# Editing an antibody Fv against a LuxR-related regulator

The target was a LuxR C-terminal-related transcriptional regulator from Coriobacteriia: MPVKSSATNHVPEAAEGPAPGAAPSVDDAAIDPEAHLADFAGRFSLTPRETEVLAAATADERPLKHVAADMGISLRVLQRHLTSLYQKTGTQSRVGLTKLFWE

The starting Fv, with heavy and light chains each numbered sequentially, was: VH: EVQLVESGGGLVKPGGSLRLSCAASGFTVEKSFMHWVRQAPGKGLEWVSSINQGSDTTYYADSVKGRFTISRDNSGNSLFLQMNSLRVEDTAVYYCARLGYVRIGYLLHYFLDNWGQGTLVTVSS VL: QSVLTQTPSASGTPGQRVTISCSGSRSKIGDDSLYWFQQFPGAAPQLLIYRNNNRPSGVPARFSGSKSDTSASLAISGLRSEDEAHYYCAAWDDILEGYVFGGGTKVTVL

Modelled complex:
Amino acid sequence: MPVKSSATNHVPEAAEGPAPGAAPSVDDAAIDPEAHLADFAGRFSLTPRETEVLAAATADERPLKHVAADMGISLRVLQRHLTSLYQKTGTQSRVGLTKLFWE
Amino acid sequence: EVQLVESGGGLVKPGGSLRLSCAASGFTVEKSFMHWVRQAPGKGLEWVSSINQGSDTTYYADSVKGRFTISRDNSGNSLFLQMNSLRVEDTAVYYCARLGYVRIGYLLHYFLDNWGQGTLVTVSS
Amino acid sequence: QSVLTQTPSASGTPGQRVTISCSGSRSKIGDDSLYWFQQFPGAAPQLLIYRNNNRPSGVPARFSGSKSDTSASLAISGLRSEDEAHYYCAAWDDILEGYVFGGGTKVTVL
Repeated sequence: MPVKSSATNHVPEAAEGPAPGAAPSVDDAAIDPEAHLADFAGRFSLTPRETEVLAAATADERPLKHVAADMGISLRVLQRHLTSLYQKTGTQSRVGLTKLFWE
Repeated sequence: EVQLVESGGGLVKPGGSLRLSCAASGFTVEKSFMHWVRQAPGKGLEWVSSINQGSDTTYYADSVKGRFTISRDNSGNSLFLQMNSLRVEDTAVYYCARLGYVRIGYLLHYFLDNWGQGTLVTVSS
Repeated sequence: QSVLTQTPSASGTPGQRVTISCSGSRSKIGDDSLYWFQQFPGAAPQLLIYRNNNRPSGVPARFSGSKSDTSASLAISGLRSEDEAHYYCAAWDDILEGYVFGGGTKVTVL
């Protein structure tokens, strides 16, 4: 069974993170990646499609046309959902969205 | 095991009201996208309403907008459909359905994976 | 007026291949994910195909999906008597934030 993992090379961090170089708490295993996604989606009232786009687009830096192909949708539909994500989350870009999701 | 059990259907006159319930087990309604889908006797499927996971954002088909209200009770793990100003064309079996998902790598795919057995609503003079 | 149009019926004998069609706009079929549901008499629908051509666990490989810009197909190869059911295509509608279903196709096994 696939398990969501960080594909952005970032680990989630709290607002008051530890000093650089300190090992992040691996005991954050109590943080459920599915629950994090669901909580984020609920916080911003994301639709199912927007939630799929969020997960795929923030996982790594693949070009968006490859993300759309993997999702089985057109690039035009993907971009429409990204625009809605930016509006709902108050972000301006994929990088900003990714930073917010993984903060 | 995921289970959905609808109740509250019955016979009602036009202009009347009914409240449908959907008791869920094996998953948390609050963390799930939930839907009502109906099927008139001898006819096809029609999506009616949905509610987002983790929020109270709701969506309705044009045919029911303003008359039906979807809601949930997270403490009771239940979904509801309040149906007002009922019309003969609202006669149908009403299904509660969960939008489940599968994760393959970093991809999520949502789909209607679990349906209840339905509850019949008949709107007739 | 149905957004997704299906032929109302199809039939075949055991062992034959039956194809069910679903037509609609590019925004519903070509540009977005398509789903298929199977419904036996007196039962709730069950998911058969998601994301155009993927089978959930437990769905036999003789069911397959395909699509183009305005048309999608469900193929049943090696038709069996237990395949007698109604089949519905479905698509996500971004405006409604919900699903739209085709009118359904009754498959009869002769």

All structures and effects of edits came from computational prediction; none was measured.

## CDR-H1, CDR-H2 and the light chain around target Ser45 to Arg49

Step 1 put tyrosine in place of heavy Phe33, which lay against target Thr47 and Pro48, and leucine in place of heavy Thr57, which hydrogen-bonded to target Ser45. In a word, predicted binding was better, and the pair entered the baseline. Heavy Tyr33 kept the ring contacts and added hydrogen bonds to target Thr51 and the backbone of target Leu46 and Thr47, while heavy Leu57 rested on target Ser45. The added hydroxyl plausibly suited this loop's available backbone, though neither edit was tested alone.

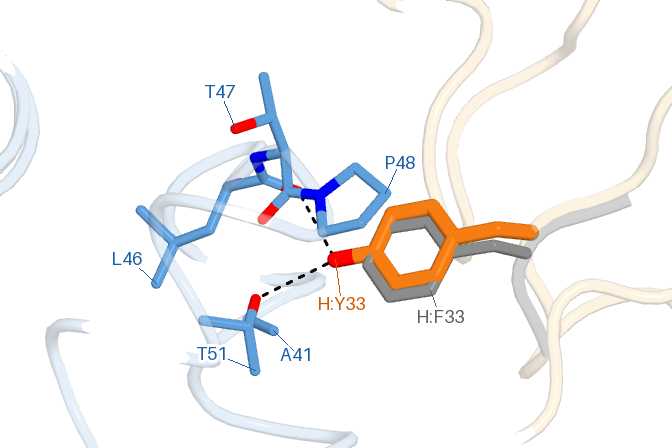
Tyrosine (orange) in place of heavy Phe33 (gray), with target Ala41, Leu46, Thr47, Pro48 and Thr51 (blue). In every panel, a dashed line is a polar contact in that particular model; the text follows the consensus of the predictions, so the two can differ.

Step 2 tried phenylalanine in place of light Ser33, which only grazed target Arg49 and Met71 to Ile73. Under this edit, modelled binding was worse. The ring settled against target Arg49, Met71 and Ile73, but the Fv moved and heavy Leu108 left target Leu37 and Ala55. Local packing may have come at the expense of the heavy chain's fit.

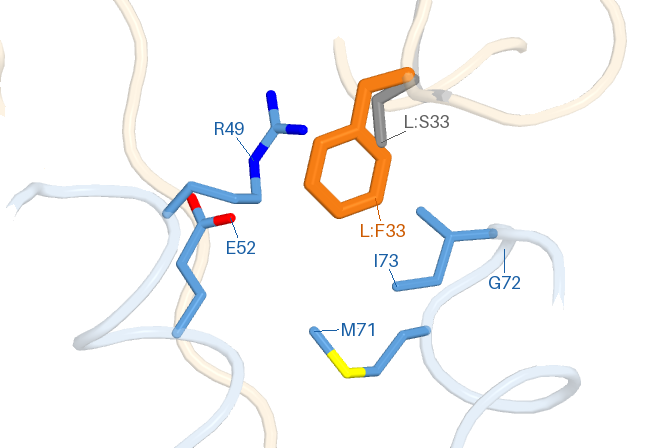
Phenylalanine in place of light Ser33, with target Arg49, Glu52 and Met71 to Ile73.

Step 3 put valine in place of light Asp32, the salt-bridge partner of target Arg49. Should the binder carry this edit, the prediction ran, its affinity would fall sharply. No reliable bound arrangement emerged, so there were no new contacts to read. A nonpolar, branched side chain was probably a poor neighbor for the arginine.

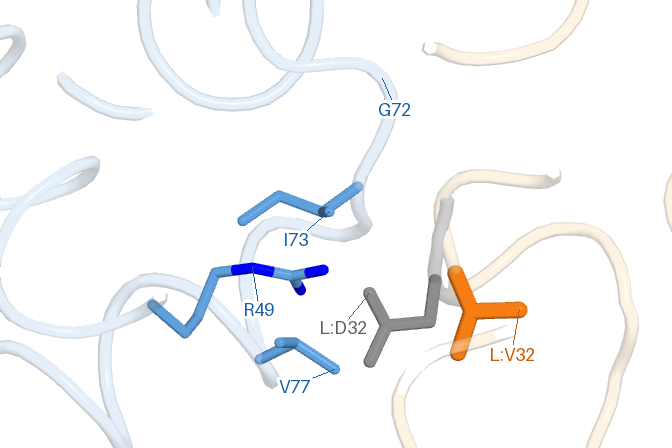
Valine in place of light Asp32, overlaid on the baseline pose with target Arg49, Gly72, Ile73 and Val77.

Step 4 tested leucine in place of light Trp92, which covered target Pro48 and Arg49 from CDR-L3. This variant underperformed the baseline in predicted binding. Leucine reached only the arginine, and heavy Tyr33 lost its bond to the target Thr47 backbone, although heavy Tyr106 gained bonds to target Arg62 and Asp70. The broad indole seemed to span a surface that leucine could not.

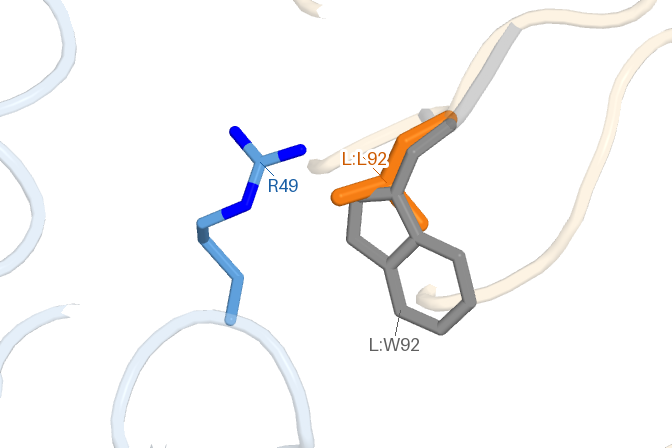
Leucine in place of light Trp92, with target Arg49.

Step 5 put tyrosine in place of light Asp32, still paired with target Arg49 in the baseline. With tyrosine introduced, computed affinity fell steeply. The complex could not be modelled with confidence. Exchanging a compact carboxylate for a bulky neutral ring probably both removed an attraction and crowded the site.

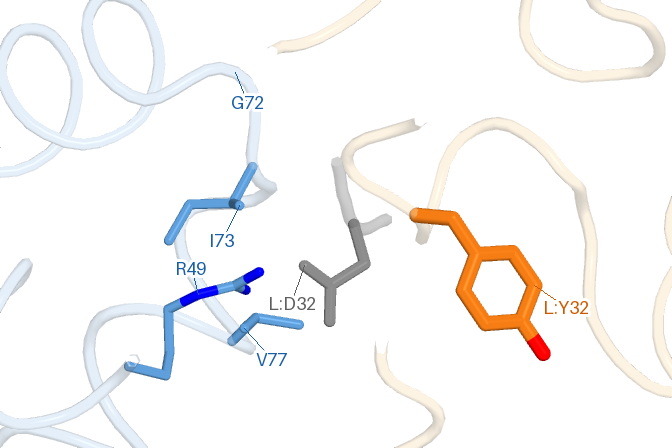
Tyrosine in place of light Asp32, overlaid on the baseline pose with target Arg49, Gly72, Ile73 and Val77.

## Around target Gly42 to Pro48

Step 6 combined valine in place of heavy Tyr33, which engaged target Leu46 to Pro48 and Thr51, with serine in place of light Glu97, which leaned on target Thr47. Against the baseline, the pair likely lost on binding. Valine retained only target Pro48, serine hardly reached target Thr47, and heavy Asn52, Gln53 and Tyr101 lost hydrogen bonds. Shortening both side chains apparently left the target loop poorly supported, but their effects could not be separated.

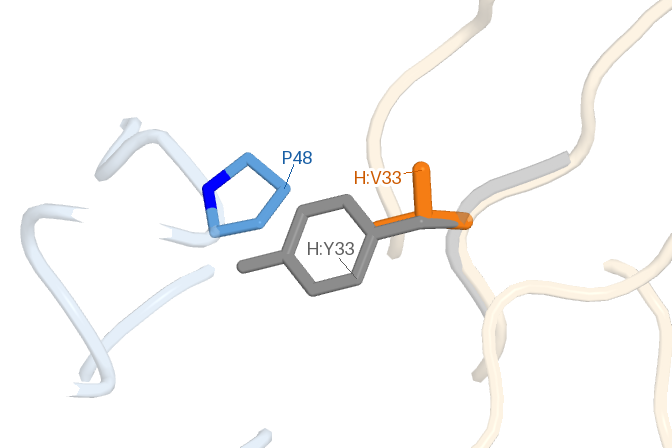
Valine in place of heavy Tyr33, with target Pro48.

Step 7 put glycine in place of heavy Asn52, a CDR-H2 residue hydrogen-bonded to the backbone of target Ser45 and Leu46. The prediction, in a word, was worse. Glycine made no lasting contact, and as the Fv resettled, heavy Arg103 lost its salt bridge to target Glu34. Having a side chain here probably helped seat the heavy chain.

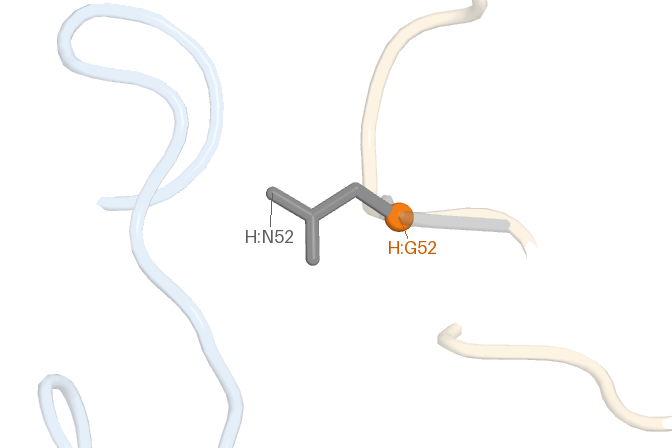
Glycine in place of heavy Asn52, with no target residue near enough to draw.

Step 8 restored phenylalanine in place of heavy Tyr33, which hydrogen-bonded to target Leu46, Thr47 and Thr51, and put leucine in place of heavy Gly54, which skimmed target Gly42. Under these edits, predicted binding was worse. Phenylalanine kept contact with target Thr47 and Pro48 without the hydrogen bonds, leucine pressed on target Gly42, and heavy Asn52 released the target Ser45 backbone. The missing hydroxyl, the added bulk or both could have been responsible.

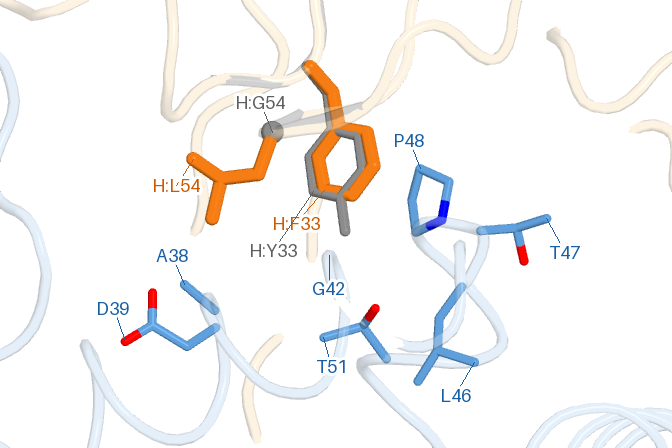
Phenylalanine in place of heavy Tyr33 and leucine in place of heavy Gly54, with target residues including Gly42, Leu46 to Pro48 and Thr51.

Step 9 paired tyrosine in place of heavy Asn52, which held the backbone of target Ser45 and Leu46, with glutamine in place of light Asp32, the partner of target Arg49. Should the binder carry both, its affinity was expected to hold about steady, and the baseline stayed. Tyrosine lay along target Leu46 to Pro48, glutamine brushed target Gly72, Ile73 and Val77, and light Asp31 gained contacts with target Ser74 and Val77. The salt bridge was thus dispensable in this combination, perhaps because glutamine remained polar or because the new contacts compensated.

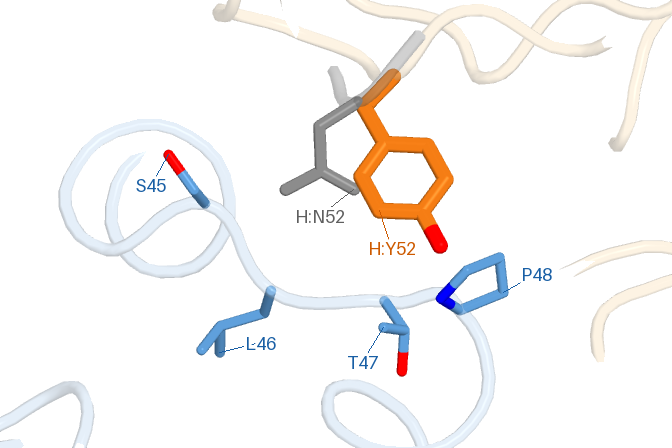
Tyrosine in place of heavy Asn52, with target Ser45 to Pro48.

Step 10 tried histidine in place of heavy Gly54, at the edge of contact with target Gly42. The variant's modelled binding underperformed the baseline. Histidine met the target helix at Gly42, and despite new bonds from heavy Asp56 and Tyr106, heavy Tyr33 and Asn52 lost hydrogen bonds. As with leucine, bulk here may have levered the neighboring residues out of position.

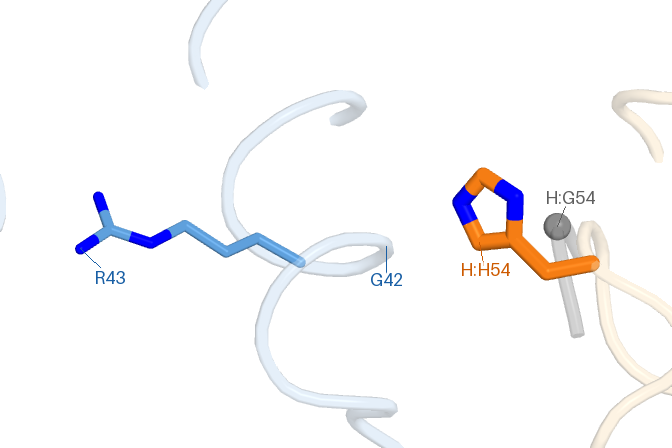
Histidine in place of heavy Gly54, with target Gly42 and Arg43.

Step 11 put lysine in place of heavy Tyr59, which had only a glancing contact with target Thr47. With lysine introduced, predicted affinity rose, and the edit joined the baseline. Lysine itself made no consistent contact. The Fv repositioned, bringing heavy Tyr106 against target Ala56 and Arg62 while drawing heavy Leu108 back from target Leu37 and Ala55. The benefit may have been indirect; the local contacts did not explain it.

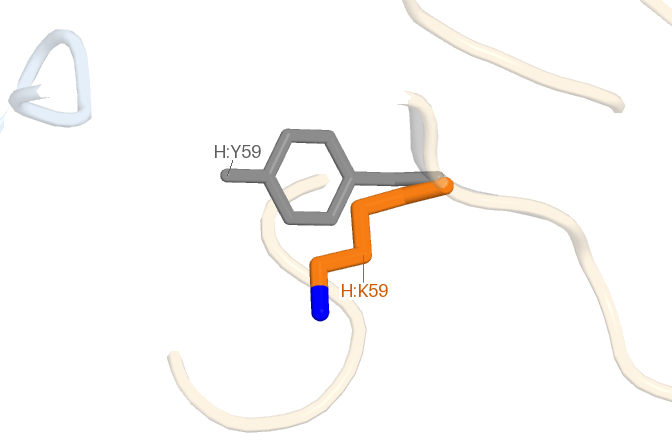
Lysine in place of heavy Tyr59, with no target residue near enough to draw.

## CDR-L1 and CDR-H3

Step 12 tested tyrosine in place of light Ser33, which by then hydrogen-bonded to the backbone of target Met71. Against the baseline, it likely tied on binding and was not kept. Tyrosine preserved that bond and spread over target Arg49 and Met71 to Ile73, but light Arg51 lost its packing with target Met71, and light Asn52 its bond to target Gly72. Gains and losses seemed to cancel.

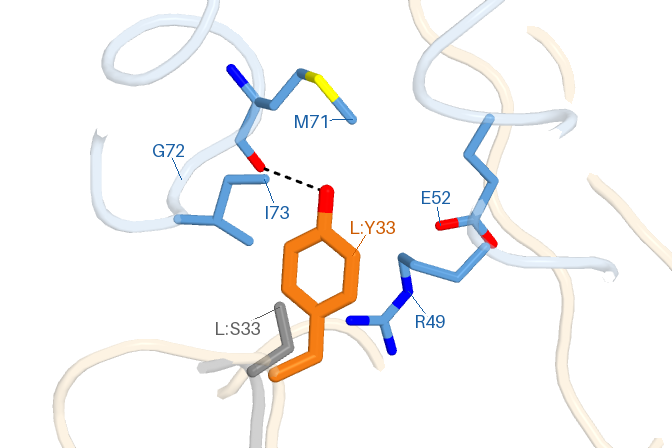
Tyrosine in place of light Ser33, with target Arg49, Glu52 and Met71 to Ile73.

Step 13 put serine in place of heavy Leu108, loosely adjoining target Leu37, Thr51, Glu52 and Ala55, and glutamate in place of light Asp31, which contacted target Ser74 and Val77 and paired with target Arg76. Summed up in a word, the computed result was worse. Serine stayed marginal, glutamate kept those partners except target Val77, and heavy Arg103 lost its salt bridge with target Glu34. Either reduced hydrophobic bulk or the longer acid might have unsettled the fit.

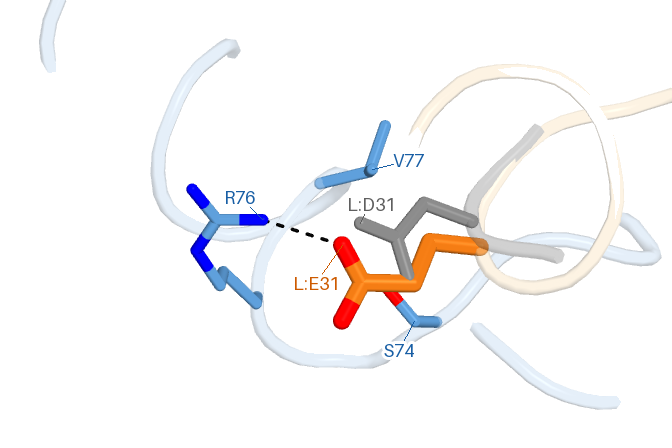
Glutamate in place of light Asp31, with target Ser74, Arg76 and Val77.

Step 14 put threonine in place of heavy Tyr110, which rested against target Pro48, Thr51 and Glu52 and bonded to that glutamate through its backbone. Under this edit, predicted binding was better, and it was carried into the baseline. Threonine kept the backbone bond and added a side-chain hydrogen bond to target Glu52. Heavy Leu108 closed onto target Leu37, Thr51 and Glu52, although heavy Tyr33 lost hydrogen bonds and heavy Lys31 a salt bridge. A short hydroxyl side chain probably suited the carboxylate while letting CDR-H3 settle against the helices.

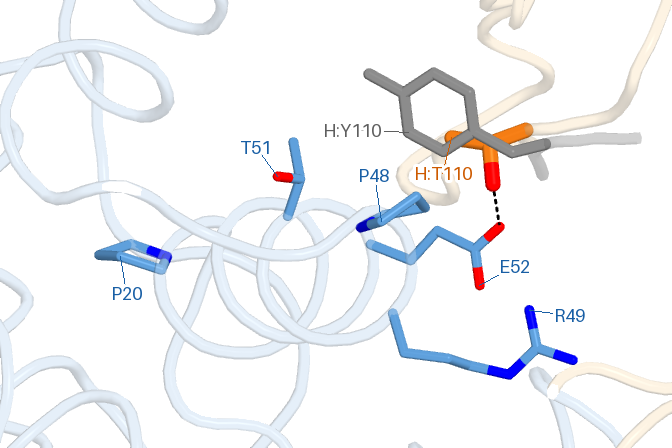
Threonine in place of heavy Tyr110, with target Pro20, Pro48, Arg49, Thr51 and Glu52.

Step 15 again put tyrosine in place of light Ser33, which now hydrogen-bonded to target Arg49. Should this baseline carry the edit, its affinity was predicted to fall sharply. The ring contacted target Arg49, Met71 and Ile73, with a bond to the methionine's backbone. However, the serine's bond disappeared, light Arg51 lost its salt bridge to target Glu52, and light Asn52 and Lys67 released the target Gly72 backbone. A previously tolerated edit apparently had more to disrupt in this arrangement.

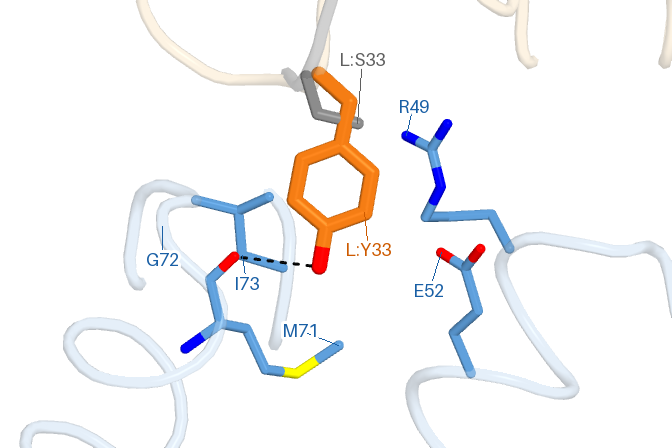
Tyrosine in place of light Ser33, with the baseline overlaid on the new pose beside target Arg49, Glu52 and Met71 to Ile73.

## CDR-H2 and CDR-L1 at the target loops

Step 16 tried glycine in place of heavy Asp56, which scarcely met target Ser45. The variant's predicted binding paralleled the baseline, which was retained. Glycine had no stable contact, while heavy Asn52 and Ser55 engaged target Ser45 and heavy Gln53 reached target Ala41. The aspartate probably contributed little that its neighbors could not replace.

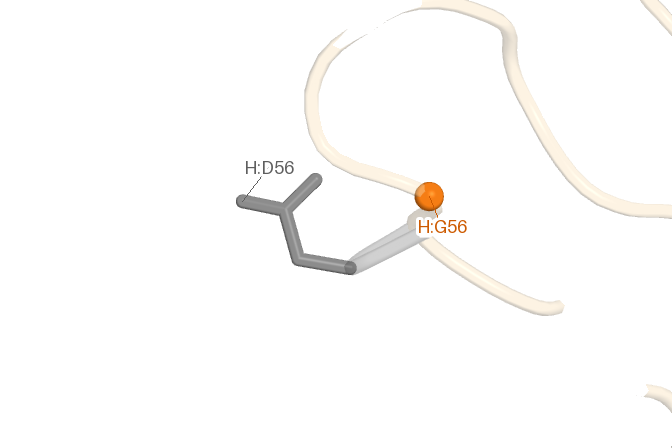
Glycine in place of heavy Asp56, with no target residue near enough to draw.

Step 17 put serine in place of light Asp31, which lay against target Ser74 and shared a backbone-to-backbone hydrogen bond with it. With serine introduced, modelled affinity fell. The backbone bond survived, but the packing did not. Losing negative charge near target Arg76 may also have mattered, though this baseline showed no salt bridge there.

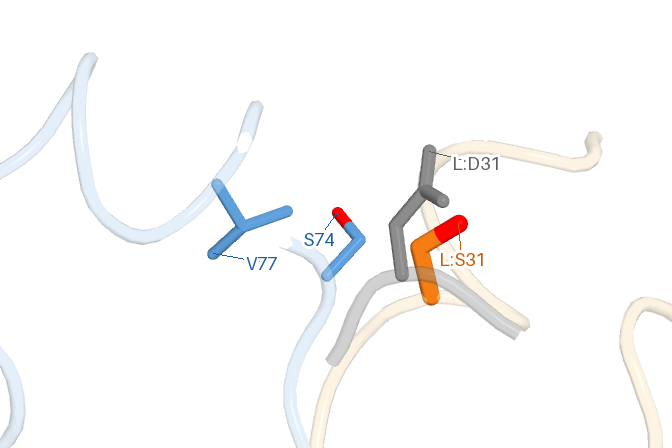
Serine in place of light Asp31, with target Ser74 and Val77.

Step 18 combined leucine in place of heavy Asn52, by then only just reaching target Ser45, with tyrosine in place of light Ser33, hydrogen-bonded to target Arg49. Against the baseline, the pair was predicted to lose heavily on binding. Leucine rested on target Ser45, tyrosine covered target Arg49 and Met71 to Ile73, and heavy Tyr33 regained hydrogen bonds. Yet light Arg51 again lost its bridge to target Glu52, and heavy Leu108 left target Thr51 and Ala55. The tyrosine alone had caused a large drop on this baseline, so it probably sufficed; the leucine's effect remained unclear.

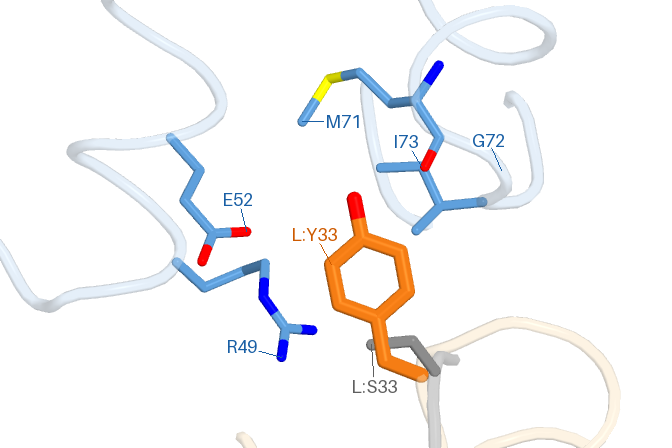
Tyrosine in place of light Ser33 in the paired variant, with target Arg49, Glu52 and Met71 to Ile73.

## The whole interface

The best design came from step 14 and carried heavy Tyr33, Leu57, Lys59 and Thr110, with the light chain unchanged. Its interface was confidently modelled, and its predicted binding was far better than the starting design's.

Its sequence was: VH: EVQLVESGGGLVKPGGSLRLSCAASGFTVEKSYMHWVRQAPGKGLEWVSSINQGSDLTKYADSVKGRFTISRDNSGNSLFLQMNSLRVEDTAVYYCARLGYVRIGYLLHTFLDNWGQGTLVTVSS VL: QSVLTQTPSASGTPGQRVTISCSGSRSKIGDDSLYWFQQFPGAAPQLLIYRNNNRPSGVPARFSGSKSDTSASLAISGLRSEDEAHYYCAAWDDILEGYVFGGGTKVTVL

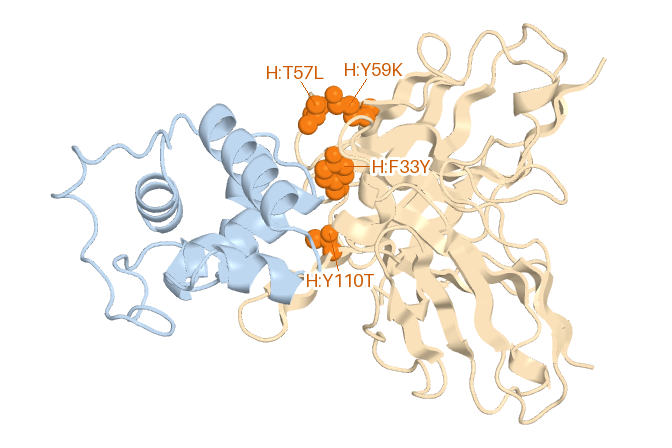
The whole final complex, with the target pale blue, the binder pale orange and side chains differing from the start as orange spheres.

On the heavy chain, the predictions favored tyrosine at 33 over target Thr47 and Pro48, together with leucine at 57 beside target Ser45. They also favored a small hydroxyl side chain at heavy 110 for target Glu52 and, for unclear reasons, lysine at heavy 59. Heavy Tyr106 and Leu108 supplied packing against the target helices, and heavy Arg103 paired with target Glu34.

On the light chain, they favored compact polar residues, Asp32 and Ser33, around target Arg49, with the broad ring of light Trp92 alongside and light Asp31 against target Ser74. Light Arg51 bridged to target Glu52 in the preferred arrangement.

The predictions argued against valine or tyrosine at light 32, smaller side chains at light 31 and 92, glycine at heavy 52 and bulk at heavy 54. Aromatic rings at light 33 were neutral at best, adding local contacts while the interface lost others.